# A minibinder against a bacterial putative pterin-4-alpha-carbinolamine dehydratase

The starting design is an 82-residue minibinder that lies across a helix and an adjacent strand of its target, a putative pterin-4-alpha-carbinolamine dehydratase from bacteria. All structures and binding outcomes here are computational estimates, and none has been measured.

Target sequence: MQKLNLTQIKKDLNDLPGWDFTNESIHKDLSFDSYLDGIAFVSQLAIKAEEHNHHPDLTVGWCKVGVTFTTHDAGGVTANDIIMAKEVEQILNE

Starting design: DNNDEEEAERTLRRIYDIAERYGITVEQDPDDENTFTIRLNPSDGSKDEQRRALIYILLLIGYYVYLRNKNGDRRFRIRFAQ

The predicted pose of the binder on its target:
């Protein structure tokens, strides 16, 4: 999977509110109404990541989850990272 | 303090016991005790059972970090691996 250039990333992120590009990664901070909702979100994302064979790095705090995607083999953001950000948004809209 | 240390150790053992049962690998980072790498391995059980076990593991990780960092940063980091 090829590394996306900045123009492509900006275009893709226009449709993904709250996702930022930094440090060759895309990232979003999520807030939840309860601690358990955040944990349930992480568990749902884990299953989707396994299905796509493309996995996040996560920071979990009180009712908050930080989600980061990058493609290490490409040294940056690829289409797989964008696909996974869209999966995050689908989970959040369920 | 000794009770918290013993409870944290018991909690970590429970995490590993549950993970092994449900095809999940959990590794604590040797340099950052608040960072865990998790891998979901192929398993004879259902994916739904594995996900429910993961929820429980994540709650236990949170409890472990609380016991180790009562007056400090209680966040934890998860790195999912293939």

The binder's second helix presents Arg51, Leu54, Ile55, Leu58 and Leu59 to the target helix between Tyr35 and Ile47, while Leu40, on its second strand, meets target Ala46. The binder's third strand pairs with the target strand through backbone hydrogen bonds, Phe76 to target Val60 and Ile78 to target Leu58. Binder Phe80 sits between the target's helix and strand, and loop residues Arg75 and Gln82 make contacts at either end of the pairing.

Each trial alters the parent sequence, meaning the best design up to that point. Mutations always refer to the binder.

## The contact between helices

Trial 1 makes Ile55Gln in the second helix, where the isoleucine rests against target Ser43. Predicted affinity rises sharply, and the variant becomes the parent sequence. Gln55 lies against target Ala40, and binder Arg51 gains a hydrogen bond to target Ser43. A flexible, polar side chain probably suits the surroundings of the serine hydroxyl better than a branched hydrocarbon, and may leave room for the arginine to reach it.

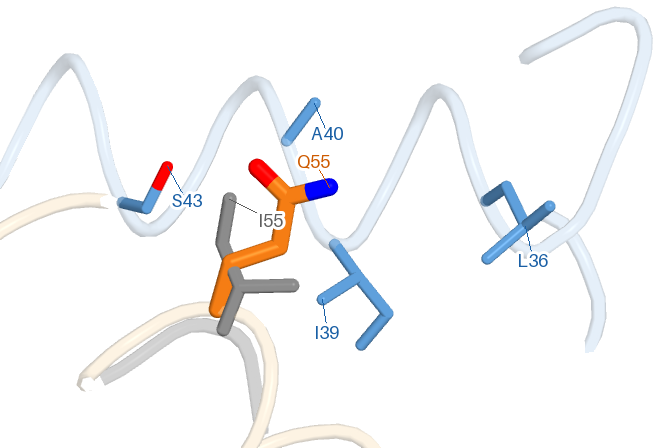
Ile55Gln beside target Leu36, Ile39, Ala40 and Ser43, with the old side chain in gray, the new one in orange and target residues in blue. Only one of the repeated predictions is pictured each time, with dashes for its possible hydrogen bonds; the description keeps to bonds found in a majority of the models.

## The paired strand and the outlying first helix

Trial 2 combines Glu5Asp/Glu7Leu/Arg75Ser. The glutamates, in the first helix, have no lasting contact with the target, whereas Arg75 lies along target Thr59, Val60 and Gly61. Predicted binding is essentially unchanged, and the parent sequence stays. Ser75 only grazes those residues. Binder Gln55 gains a hydrogen bond to target Ser43, and binder Arg77 loses the salt bridge it makes to target Asp57 in the parent. The long side chain at 75 seems dispensable, although gains and losses could be cancelling.

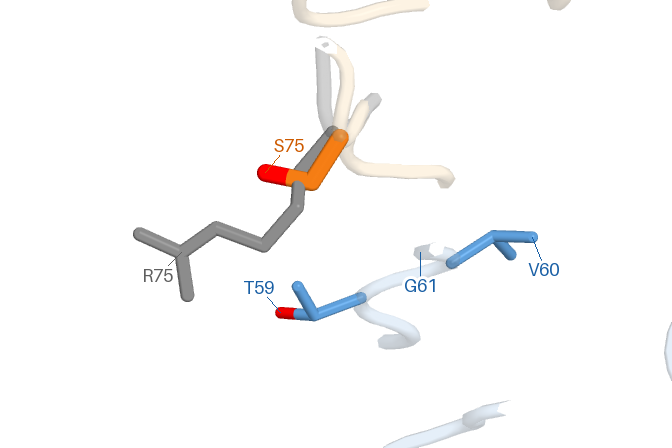
Arg75Ser with target Thr59, Val60 and Gly61.

Trial 3 takes Glu7Leu alone, at a position clear of the target. Predicted affinity holds level, and the mutation is not kept. Leucine is no more engaged than glutamate, which likely explains the result. The hydrogen bond from Gln55 to target Ser43 appears again, without evident benefit.

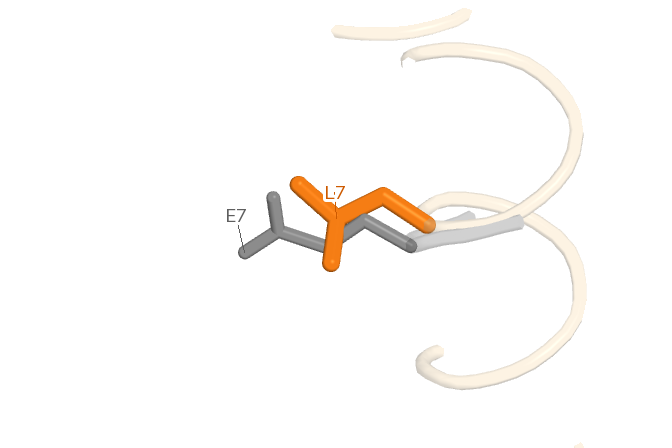
Glu7Leu, with no target residue near enough to be drawn.

Trial 4 introduces Phe76Lys in the third strand, where phenylalanine both leans on target Val60 and hydrogen-bonds to its backbone. The variant is expected to be a much weaker binder and is set aside. It cannot be placed reliably on the target, so its contacts are unknown. Lysine offers the same backbone groups, which suggests that the side chain matters: an aromatic ring can cover the valine and shelter the strand pairing, whereas a charge is costly to bury.

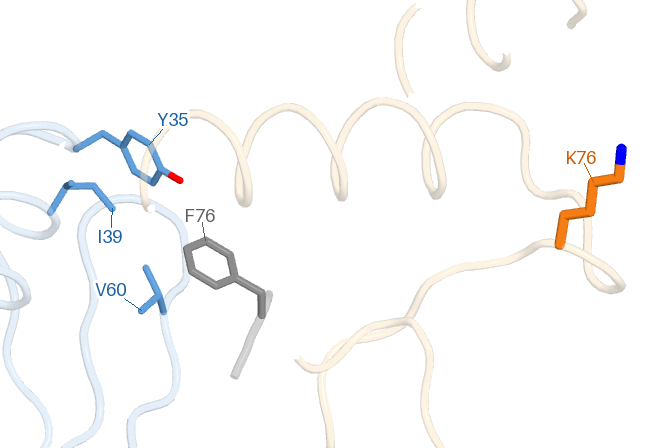
Phe76Lys, superimposed on the parent's pose, with target Tyr35, Ile39 and Val60.

In trial 5, Arg10Glu reverses a charge at a first-helix position with no regular partner on the target. Predicted binding is about the same, and the parent sequence is retained. Glu10 also stays out of the interface. The salt bridge from Arg77 to target Asp57 disappears, at no apparent cost.

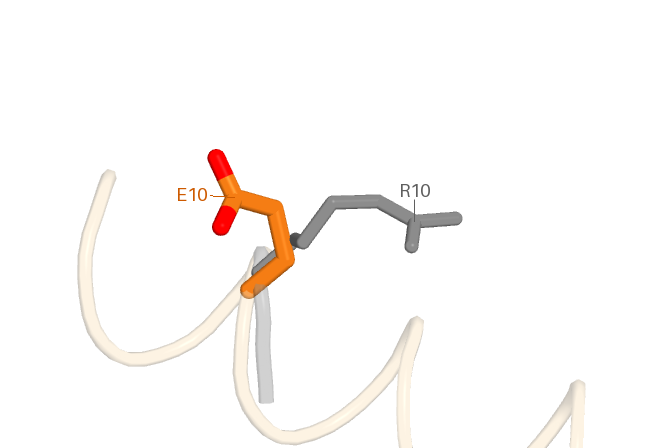
Arg10Glu, with no target residue within drawing range.

Trial 6, Arg77Val, replaces the third-strand arginine that forms this bridge to target Asp57. Predicted binding is reduced, and the mutation is dropped. Val77 makes only glancing contact with target Leu58 and Thr59. Removing a positive charge near the aspartate may contribute, but the bridge also vanishes in trials 2 and 5 without penalty. Arginine's length or broader electrostatic effect may matter more than that particular pairing.

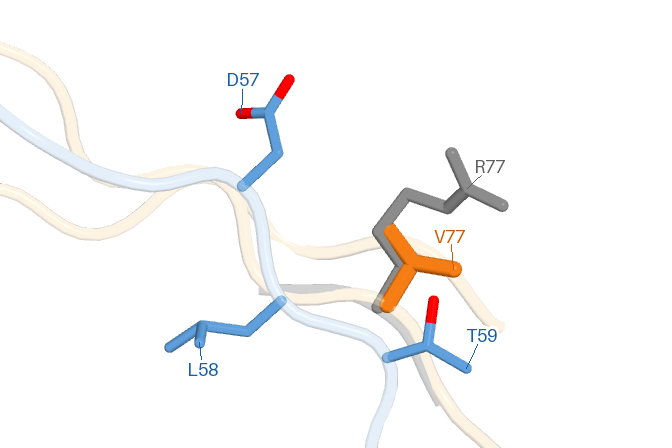
Arg77Val with target Asp57, Leu58 and Thr59.

## The ends of the strand and the rim of the interface

Trial 7 places Gln82His at the binder's C-terminus, where the parent's glutamine touches target His55. There is no appreciable change in predicted affinity, and the parent sequence stands. Histidine keeps the same contact, and Gln55 again hydrogen-bonds to target Ser43. Either polar side chain appears adequate at this edge.

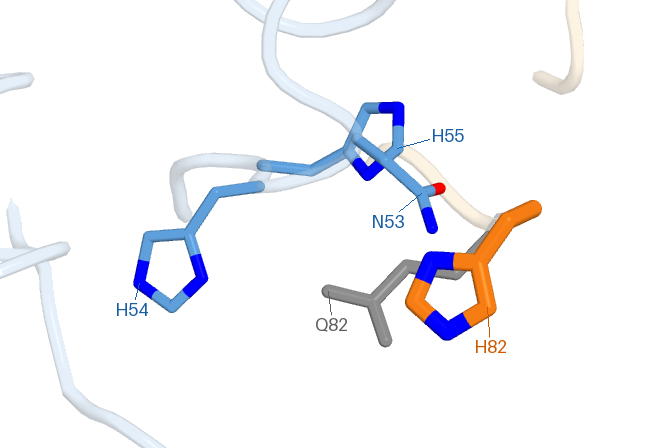
Gln82His with target Asn53, His54 and His55.

Trial 8 combines Lys47Pro/Arg75Lys/Gln82Asn. In the parent, Lys47 of the second helix brushes target Ile47 and Glu50, Arg75 spans target Thr59 to Gly61, and Gln82 meets target His55. This variant is predicted to bind more weakly and is not carried forward. Pro47 has no persistent contact, Lys75 retains only target Thr59, and Asn82 keeps His55 while adding a hydrogen bond to target Asn53. Proline lacks a backbone NH and could disturb the helix, but the trial does not separate the three mutations.

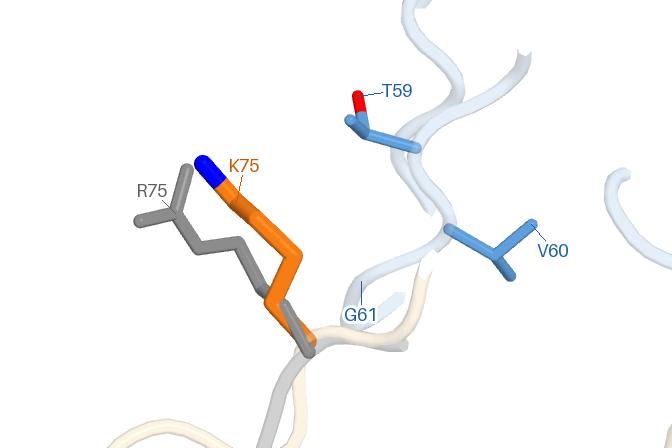
Arg75Lys with target Thr59, Val60 and Gly61.

Trial 9 makes Arg75Tyr, exchanging the arginine along target Thr59, Val60 and Gly61 for an aromatic residue. Predicted binding is effectively unchanged, so the parent sequence remains. Tyr75 contacts Val60 alone, and the bridge from Arg77 to target Asp57 is lost. As in trial 2, position 75 seems to need neither a positive charge nor broad contact.

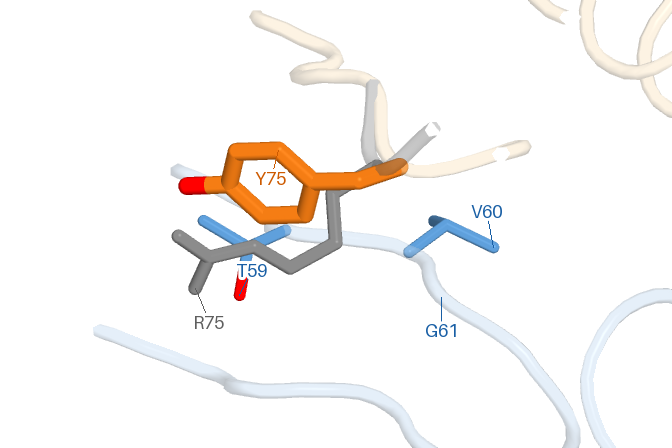
Arg75Tyr with target Thr59, Val60 and Gly61.

Trial 10 makes Phe80Thr in the third strand, where the parent's ring nestles among target Ala46, His55, Pro56 and Leu58. Predicted affinity falls steeply, and phenylalanine is retained. Threonine reaches only His55. Binder Leu40 picks up contacts with target Ile47 and Glu50, while Arg51 loses its hydrogen bond to target Ser43. The small polar side chain probably leaves a largely nonpolar hollow unfilled, and the shifts elsewhere suggest that the effect spreads to the helical contact.

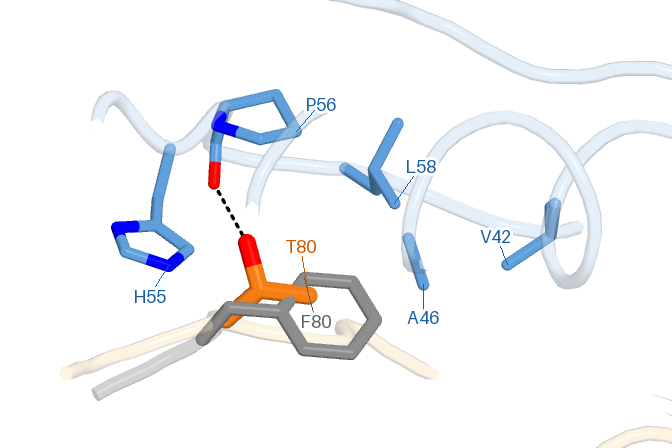
Phe80Thr with target Val42, Ala46, His55, Pro56 and Leu58.

Trial 11 combines Lys47Val/Arg74Gly/Arg75Ser. Lys47 only skims target Ile47 and Glu50, loop residue Arg74 has no settled contact, and Arg75 covers target Thr59 to Gly61. Predicted binding is improved, and all three mutations enter the parent sequence. Binder Val47 now sits against target Ile47. Gly74 lightly touches target Val60, and Ser75 grazes Val60, Gly61 and Trp62. Gln55 hydrogen-bonds to target Ser43, Phe80 adds a backbone hydrogen bond to target Pro56, and Arg77 gives up its salt bridge.

Valine plausibly offers the isoleucine a better nonpolar partner, and a smaller, more flexible loop may let the strand pair further along. No single mutation can be credited.

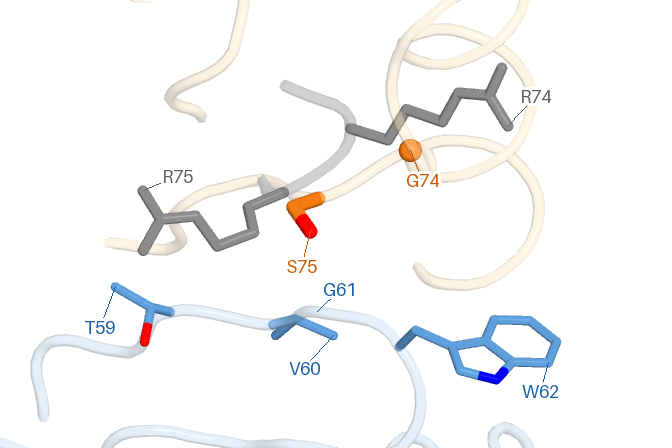
Arg75Ser and Arg74Gly with target Thr59, Val60, Gly61 and Trp62.

## The faces of the binder's helices

Trial 12 introduces Ala19Gly in the first helix, where alanine does not engage the target. The variant is expected to bind about as well as its parent and is not adopted. Gly19 likewise makes no contact. Glycine generally favors helices less than alanine does, but no such cost shows in predicted binding.

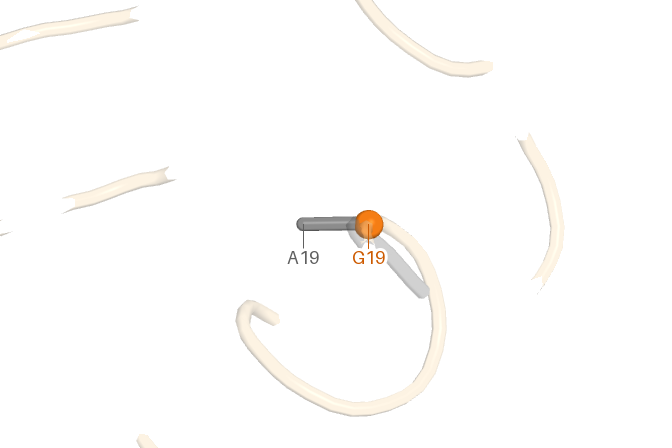
Ala19Gly, with no target residue close enough to show.

Trial 13 makes Arg52Leu at a second-helix position that has no consistent target contact. Predicted affinity stays about level, leaving the parent sequence as it is. Leucine finds no partner either. Although it neighbors interface residue Arg51, its nonpolar surface apparently has nothing on the target to cover.

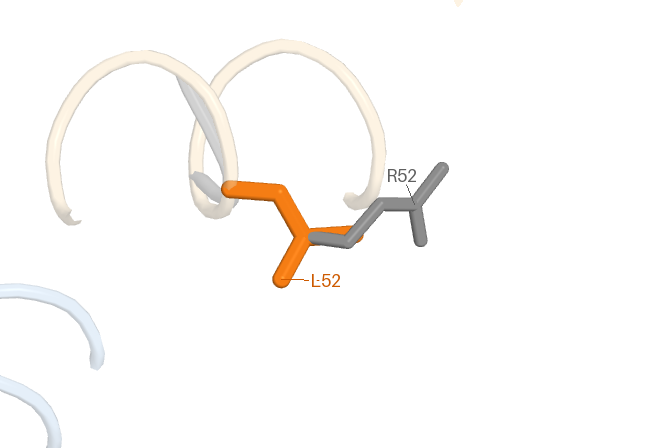
Arg52Leu, with no target residue near enough to appear.

Trial 14 makes Gln55Leu. In the current parent, the glutamine lies against target Ile39 and Ala40 and hydrogen-bonds to Ser43. Predicted binding is greatly reduced, and glutamine stays. Leu55 contacts target Leu36 and Ala40, but its side chain cannot form a hydrogen bond. The bonds from Arg51 to target Ser43 and from Phe80 to target Pro56 are also lost. With both isoleucine and leucine faring far worse than glutamine, the likely preference is for a polar group near the serine, despite the hydrophobic residues close by.

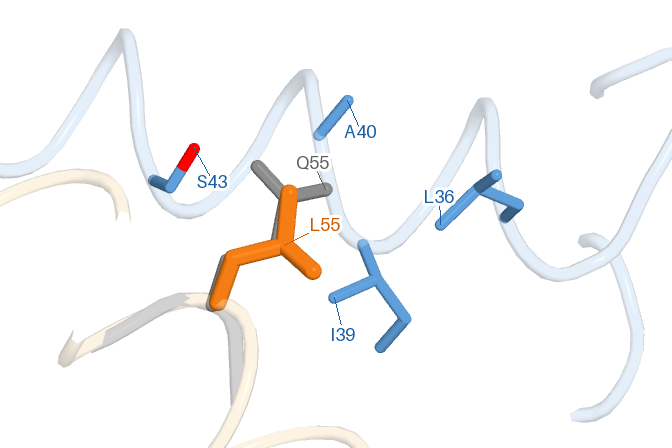
Gln55Leu with target Leu36, Ile39, Ala40 and Ser43.

Trial 15, Leu54Ala, shortens the adjacent side chain, which rests on target Ser43. The variant is predicted to bind far more weakly and is discarded. No dependable arrangement of the complex emerges, so there are no new contacts to interpret. Leucine's bulk may fill space between the helices or support the binder's own fold.

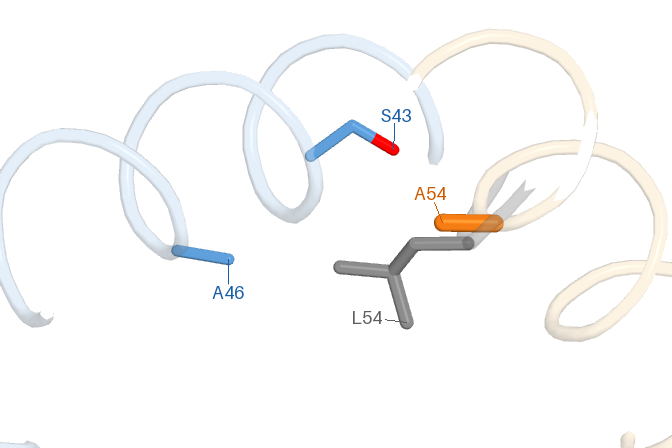
Leu54Ala with target Ser43 and Ala46.

## The tail beside the target strand

Trial 16 introduces Ala81Arg just beyond the third strand, where alanine has only marginal contact with target Glu50 and His55. Predicted affinity rises, and the mutation joins the parent sequence. Arg81 forms a salt bridge with target Asp57, the former partner of Arg77. Its length and charge probably allow it to reach the carboxylate without disturbing the strand pairing.

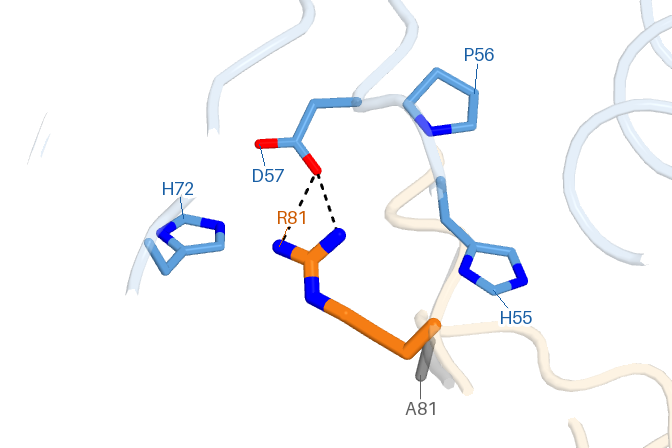
Ala81Arg with target His55, Pro56, Asp57 and His72.

## The interface as a whole

The best design overall is that of trial 16, carrying Lys47Val/Ile55Gln/Arg74Gly/Arg75Ser/Ala81Arg. It is expected to be a much stronger binder than the starting design, and its interface is modelled with confidence.

Final design: DNNDEEEAERTLRRIYDIAERYGITVEQDPDDENTFTIRLNPSDGSVDEQRRALQYILLLIGYYVYLRNKNGDGSFRIRFRQ

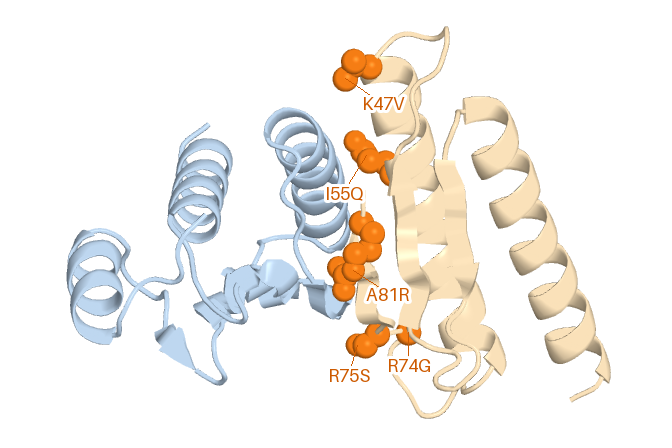
The whole final complex, with the target in pale blue, the binder in pale orange and side chains that differ from the start as orange spheres.

Along the target strand, the predictions favor backbone pairing from binder positions 76, 78 and 80 to target Val60, Leu58 and Pro56, with large nonpolar side chains at 76 and 80, here both phenylalanine. They also favor arginine at 81, opposite target Asp57, and arginine over valine at 77.

Against the target helix, they favor the bulk of leucine at 54 and a polar glutamine at 55, which joins binder Arg51 in hydrogen-bonding to target Ser43. Binder Leu40, Leu58 and Leu59 supply further nonpolar contact, although these residues, like Arg51 and Ile78, are never varied. Val47, Gly74 and Ser75 are favored as a group.

The substitutions tried in the first helix and at 52 make little difference to predicted binding, and positions 75 and 82 tolerate some variety. The changes to avoid, by these predictions, are lysine at 76, a small residue at 54 or 80, a branched hydrocarbon at 55 and, less certainly, proline at 47.